# Mutating a minibinder against a DUF4258 domain

The target was a bacterial DUF4258 domain-containing protein.

Target sequence: MAEVLPLNPSPEDMARHVNRLAEDSKNVVITHHARDRMGERRITSRHLMTCLRKGRVIEGPYKAVNGDWRCTMVRAVSGMDITAAIAVNFEDDLIVVTVF

Starting binder: SEDEEIEALLQSLLRFLKGLMRAVRRDPRLSDSTKQKLRADIADIQFEVEEAAVEALRSGTRRARRRFRRVYRRAARRARATKREYQRAVREAQ

In silico complex, binder last:
């Protein structure tokens, strides 16, 4: 069963939450902007999912103006760092805002 | 104040988008691909209007506030169009 994110989550708390949500790809929403960026950087959906499932938080977590939790995840995959800015919303949708 | 107006418009639209996202996510009548397409459309709208609002509130300039209003009007139209697309997808699934 999914763990509840603490009220003042640490980067490690956030990473565990994101890693768990990403186990079910139905929780993951990739914005069209993020898909365009993935194409530009030659990042595949597989690269991105590995980053979400096994990555660590390097920025955040912080609360956005809309109440979503935001962070930046990173994971070394196939010899490069995959970096993704994400948001977790009210229904635990894991939204990929952009990649770097 | 103008900041209060921007915040009110933003929150109104964000509430609409959050409700729509929840409805799409939970609708068992839609295929996974249709859900993903609609949810991506909704998320794009959300982040575009949020970005414009944050910049307008941060800078306080007339130019940034005008940009926010332009982005907001487009986002509101896109949100309503996305809702209609959702409703049509449901009808076609029946």

Every structure and binding outcome here came from a prediction model, and none was measured in an assay.

## 1. L14M, Q46M, V49L

With L14M, Q46M and V49L, the mutant was predicted to bind better and became the incumbent. M14 kept leucine's contact with target N66, M46 gave up a hydrogen bond to target D68, and position 49 stayed off the interface. Elsewhere, binder L10 settled against target V65, and binder E50 formed a salt bridge with target R70. Those gains may have outweighed the lost bond, though we cannot credit any one mutation.

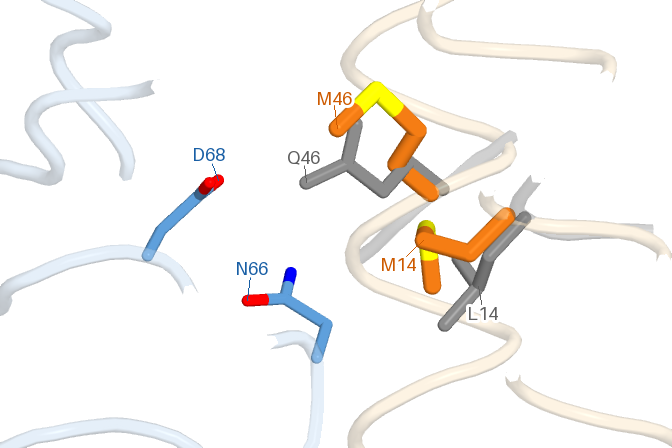
Q46M and L14M are shown with target N66 and D68, with old side chains gray, new ones orange and target residues blue. Here and below, any dashes link polar atoms that lie close in one sampled model; the discussion ignores those that don't recur across predictions.

## 2. R25Y, R26Q, F47H

Predicted affinity fell sharply with R25Y, R26Q and F47H. On the first helix, R25 had hydrogen-bonded to target N27 and the E91 backbone while pairing with D93. Tyrosine kept the N27 bond and leaned on target K26, but offered no charge. Q26 lost the salt bridge to E91, and H47 retained only V97 of the target's hydrophobic A87, I95 and V97 patch. Stripping positive charge from beside acidic residues probably hurt.

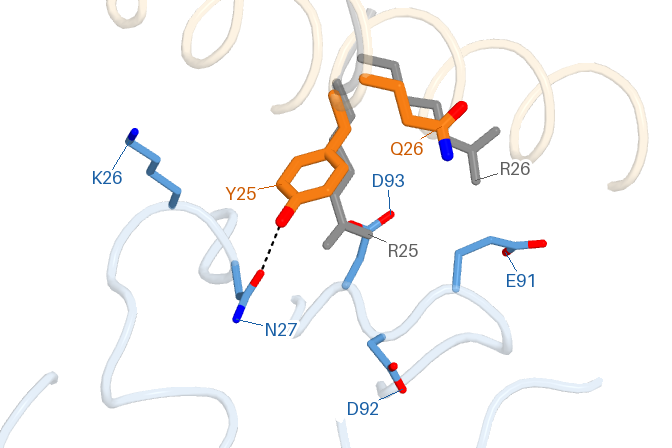
R25Y and R26Q are shown with target K26, N27, E91 and D93.

## 3. L10M, K18E, R25K

The L10M, K18E and R25K mutant was predicted to bind far worse. M10 reached target N66 as well as V65, but E18 put a negative charge beside target D68, lysine's former salt-bridge partner, and lost the bond to the N66 backbone. K25 still paired with target D93, yet dropped arginine's other hydrogen bonds. Repulsion and lost bonds could both have contributed.

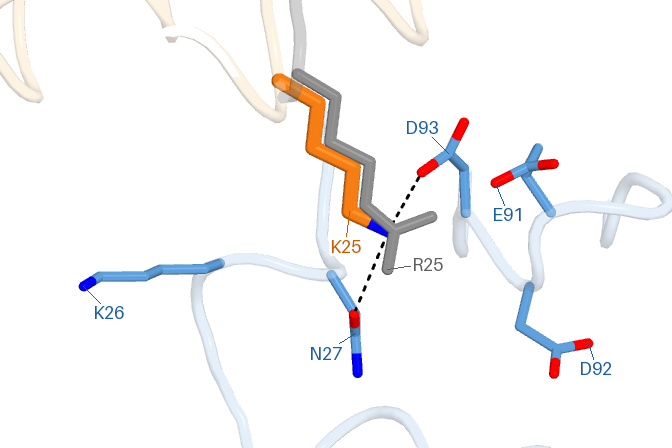
R25K is shown with target N27, E91 and D93.

## 4. K37Q, R39Y, E50Q

Together, K37Q, R39Y and E50Q had a strongly negative predicted effect. The mutant could not be placed reliably on the target, so we know only the old contacts. K37 had merely grazed target H32, whereas R39 had formed a salt bridge with target D93, and E50 with target R70. Neutralizing those partners may have destabilized the complex.

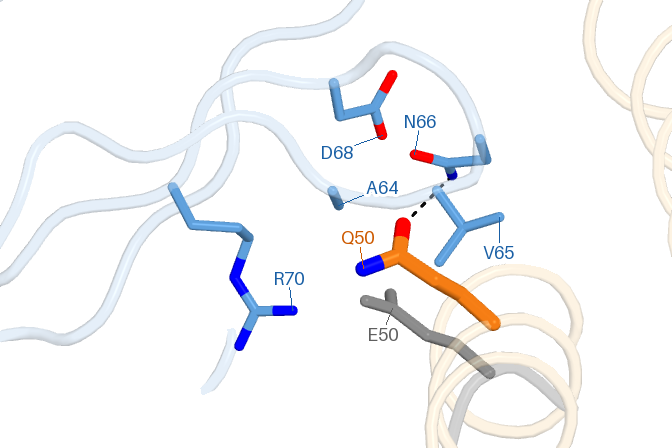
E50Q is shown with target V65, N66 and R70.

## 5. K18R, F47V, E50T

Next came K18R, F47V and E50T, and predicted affinity rose substantially, making this mutant the incumbent. R18 preserved the bond to the target's N66 backbone and the salt bridge to D68. On the second helix, V47 touched only target V97, and T50 kept a hydrogen bond to N66 while giving up R70. Meanwhile, binder L10 gained contact with N66, and binder L57 with V65. Smaller side chains perhaps let the helices seat better against that target loop, but no mutation was tested alone.

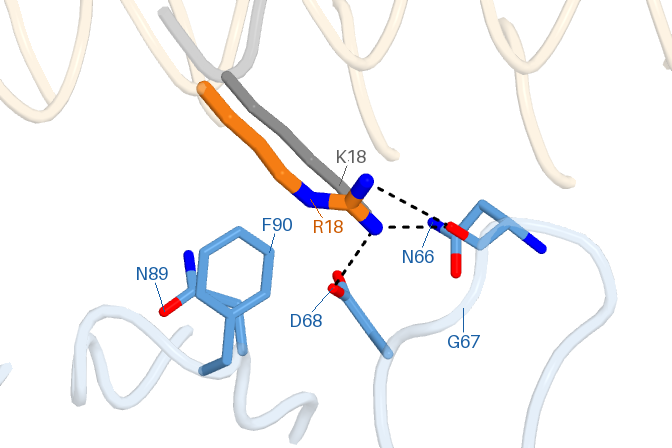
K18R is shown with target N66, D68 and F90.

## 6. D32F, D41E, M46S

D32F, D41E and M46S left predicted affinity about level, so the incumbent stayed. F32 rested against target K26, the longer E41 lost aspartate's hydrogen bond to target H32, and position 46 remained marginal. Binder D44 picked up a bond to H32, while binder R25 lost its bond to the E91 backbone. Gains and losses may have cancelled.

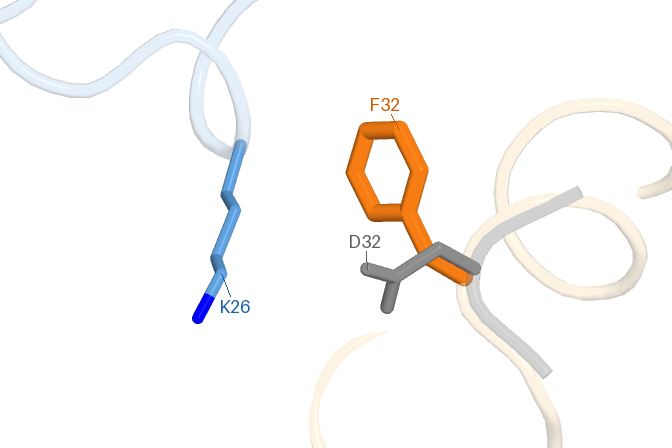
D32F is shown with target K26.

## 7. R18K, R22E, R26L

The mutant carrying R18K, R22E and R26L was predicted to bind worse. K18 made the same contacts as arginine, and position 26 had little to lose. The visible change was at 22, where a salt bridge to target E91 gave way to a negative charge near target D93. That reversal seemed the likeliest cause.

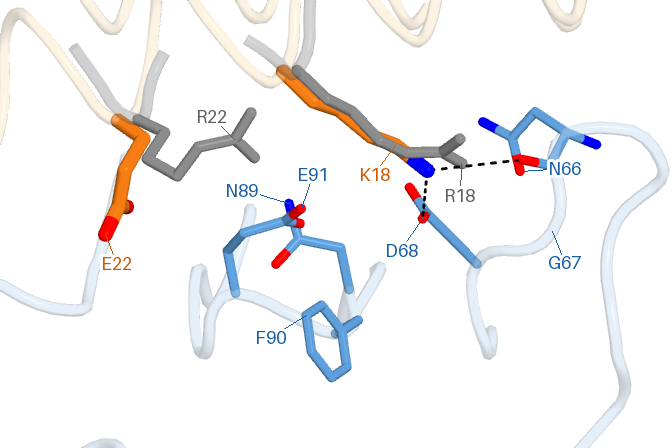
R18K and R22E are shown with target N66, D68 and E91.

## 8. R18Q, R26N, E51Q

With R18Q, R26N and E51Q, predicted affinity fell. Neutral Q18 only brushed target D68 and F90, losing both the salt bridge and the N66 backbone bond. Positions 26 and 51 surrendered only faint contacts, so suspicion fell mainly on position 18.

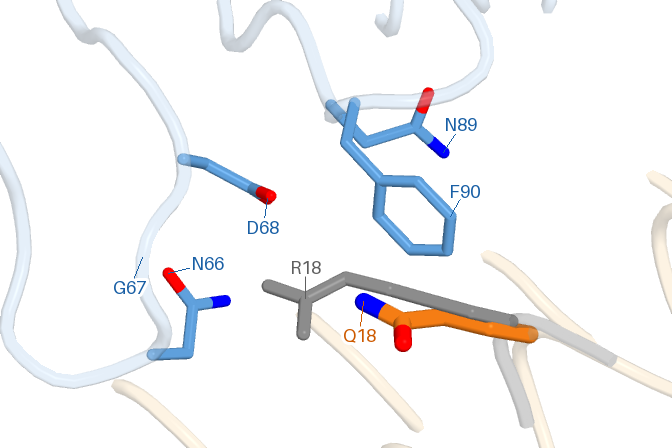
R18Q is shown with target N66, D68 and F90.

## 9. R18Q, R22K, Q36N

Combining R18Q with R22K and Q36N also had a negative predicted effect. K22 preserved the salt bridge to target E91, and N36 lost just a glancing contact with target R35. Q18 again failed to hold target N66 and D68. Seeing that loss in different company strengthened the case for a long, basic side chain here.

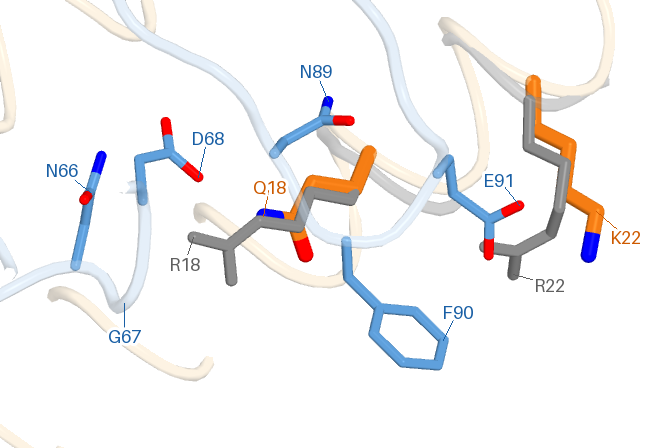
R18Q and R22K are shown with target N66, D68 and E91.

## 10. L10W, E51Y, L57E

L10W, E51Y and L57E gave a mutant predicted to bind much worse. W10 still lay against target V65 and N66, and Y51 made no lasting contact. E57 largely withdrew from V65, and binder T50 lost its packing against N66. A carboxylate is a poor partner for valine, and tryptophan's bulk may also have disturbed the fit.

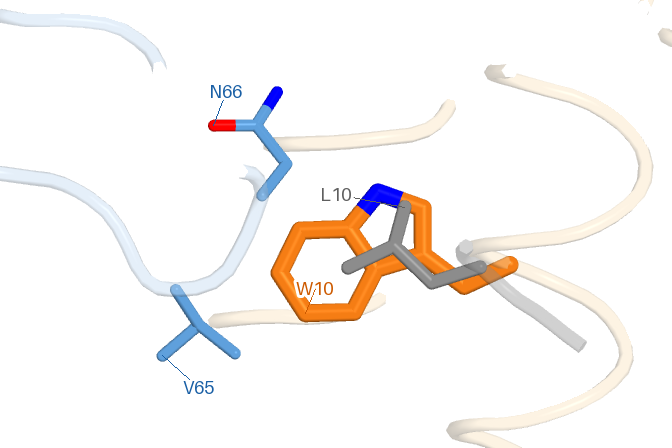
L10W is shown with target V65 and N66.

## 11. L10I, M14L, L57I

What about the conservative mutations L10I, M14L and L57I? Predicted affinity dropped steeply. L14 still met target N66, but I10 lost it, and both isoleucines only skimmed target V65. Isoleucine branches closer to the backbone than leucine does, so shape probably mattered here as well as hydrophobicity.

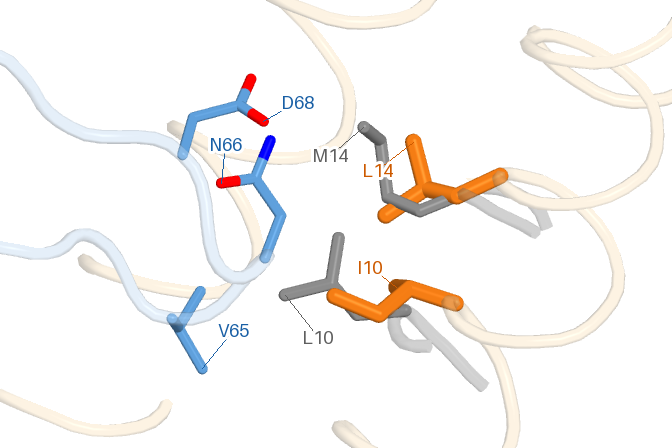
L10I and M14L are shown with target V65 and N66.

## 12. L10I, M14L, D32G

When L10I and M14L came with D32G, the predicted effect was again strongly negative. I10 held target V65 but missed N66, L14 kept its N66 contact, and G32 lost only a slight touch on target K26. These small changes did not fully explain so large a fall. The repeat implicated the shared pair, although glycine could also have loosened the second helix.

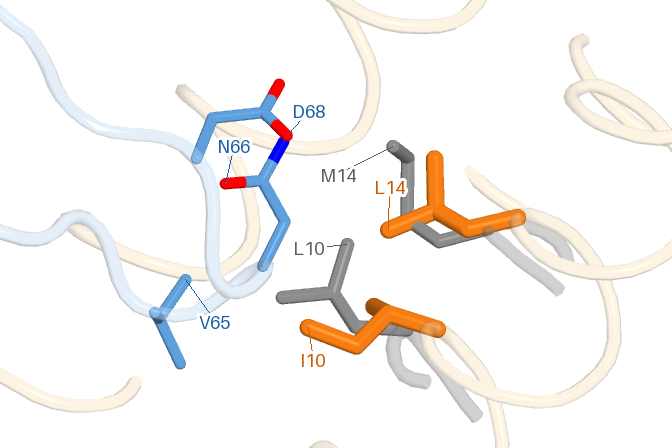
L10I and M14L are shown with target V65, N66 and D68.

## 13. R25K, R39F, T50V

The R25K, R39F and T50V mutant was predicted to bind far worse. K25 kept the salt bridge to target D93 but not the bonds to N27 and the E91 backbone. F39 still covered target V29, without arginine's links to D93 and the K26 backbone. V50, lacking threonine's hydroxyl, touched target N66 without bonding to it. Every mutation removed hydrogen bonding, which probably accounted for the decline.

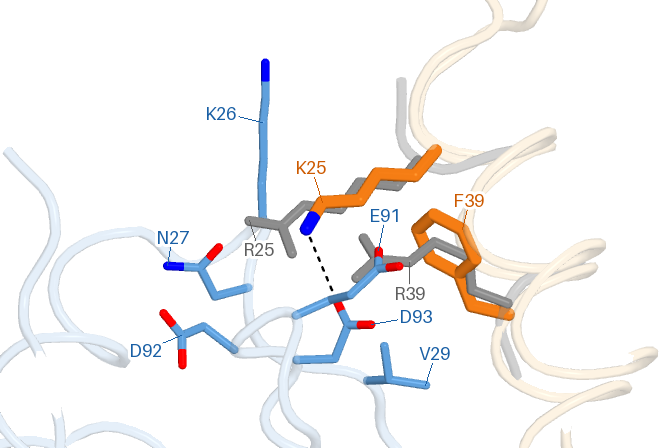
R25K and R39F are shown with target K26, N27, V29, E91 and D93.

## 14. L10Y, R18A, M21F

Predicted affinity fell a long way with L10Y, R18A and M21F. Y10 kept target V65 but lost N66, A18 was too short to reach the target, and F21 pressed against target D93. Binder R25 traded its hydrogen bonds for a salt bridge to E91, and binder T50 lost its bond to N66. The disruption thus spread beyond the mutated positions.

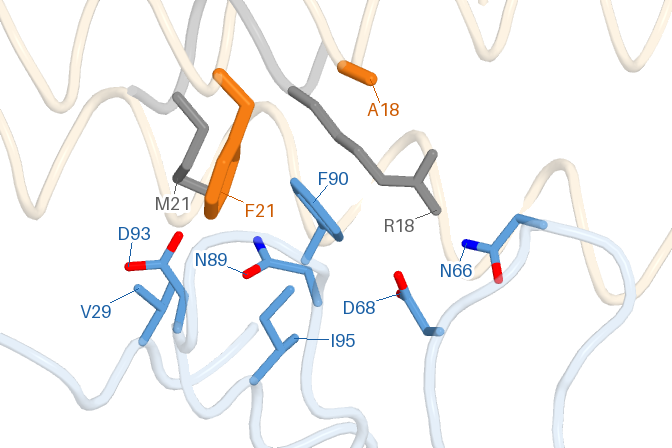
M21F and R18A are shown with target N66, D68, D93 and I95.

## 15. R22F, D32Y, V54M

R22F, D32Y and V54M made little difference to predicted binding, and the incumbent remained. F22 lay against target E91 without a salt bridge, Y32 stayed peripheral, and M54 made fuller contact with target V65. Binder E51 also gained a salt bridge to target R70. The charge at position 22 therefore looked dispensable, at least alongside these gains.

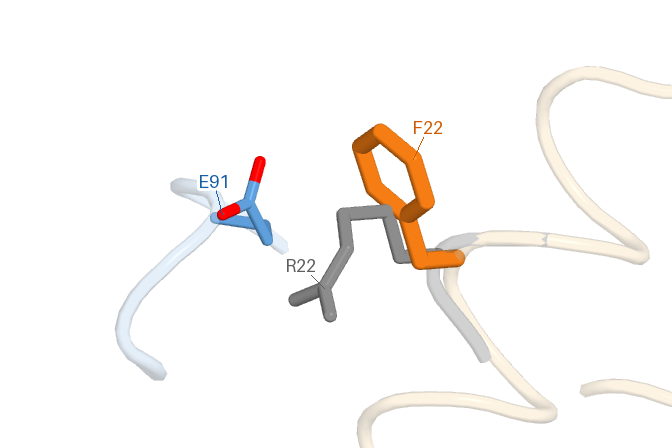
R22F is shown with target E91.

## 16. R18F, R25E, D44E

For R18F, R25E and D44E, the predicted effect was severely negative, and no trustworthy binding arrangement emerged. The arginines had paired with target D68 and D93, and D44 had bonded to the backbone of target H32. Removing one positive charge and reversing another plausibly undermined the interface, but the new contacts were unknown.

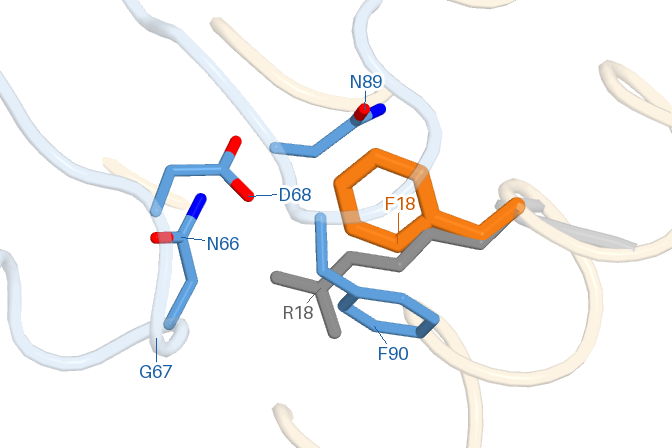
R18F is shown with target N66, D68 and F90, with the mutant laid onto the earlier design's pose.

## 17. L10Q, D41N, V47Y

With L10Q, D41N and V47Y, the mutant was predicted to bind much worse. N41 retained the hydrogen bond to target H32, and Y47 still met target V97. However, polar Q10 kept only target N66, and both it and binder L57 lost contact with V65. Uncovering that valine may have been costly, perhaps aggravated by the bulk at 47.

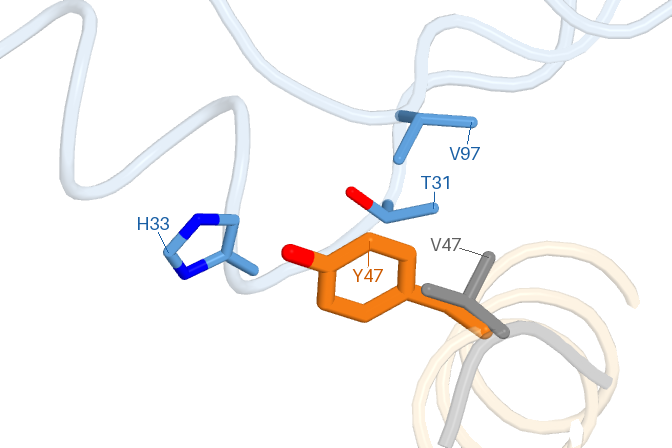
V47Y is shown with target T31, H33 and V97.

## What this target wants from a binder

The best design was mutant 5, carrying L14M, K18R, Q46M, F47V, V49L and E50T. It was predicted to bind far better than the start, with a confidently modelled interface.

Final binder: SEDEEIEALLQSLMRFLRGLMRAVRRDPRLSDSTKQKLRADIADIMVELTEAAVEALRSGTRRARRRFRRVYRRAARRARATKREYQRAVREAQ

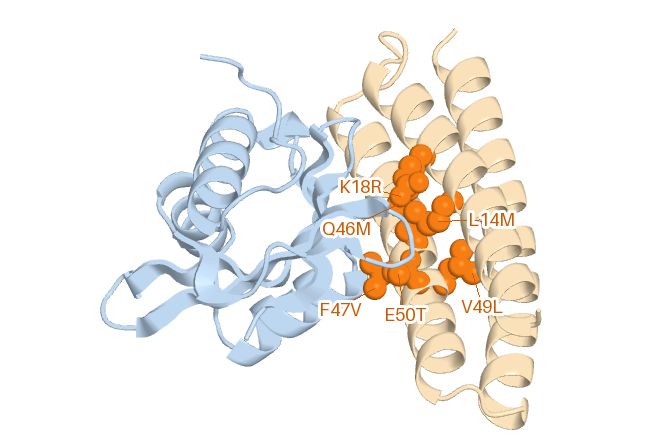
The final complex is shown with the target pale blue, the binder pale orange and side chains that differ from the start as orange spheres.

Because mutations always came in groups, the lessons are inferences. The predictions favored basic residues facing the target's acids: a long one at binder position 18 for D68, and arginines at 25 and 39 for D93 and nearby hydrogen-bond partners. Lysine reproduced arginine's contacts at 18, but not at 25.

Around the target's V65 and N66 loop, they favored leucines at 10 and 57, methionine at 14, and a small hydrogen-bonding threonine at 50. Every mutant that replaced L10 was predicted to bind far worse. A compact valine at 47 met target V97, while binder A40, D41 and D44 held target H32. Positions 22, 32, 46 and 54 appeared more forgiving.

The predictions argued against acids at 18, 22 or 25, aromatic replacements for R39, and anything that loosened the binder's hold on target V65 and N66.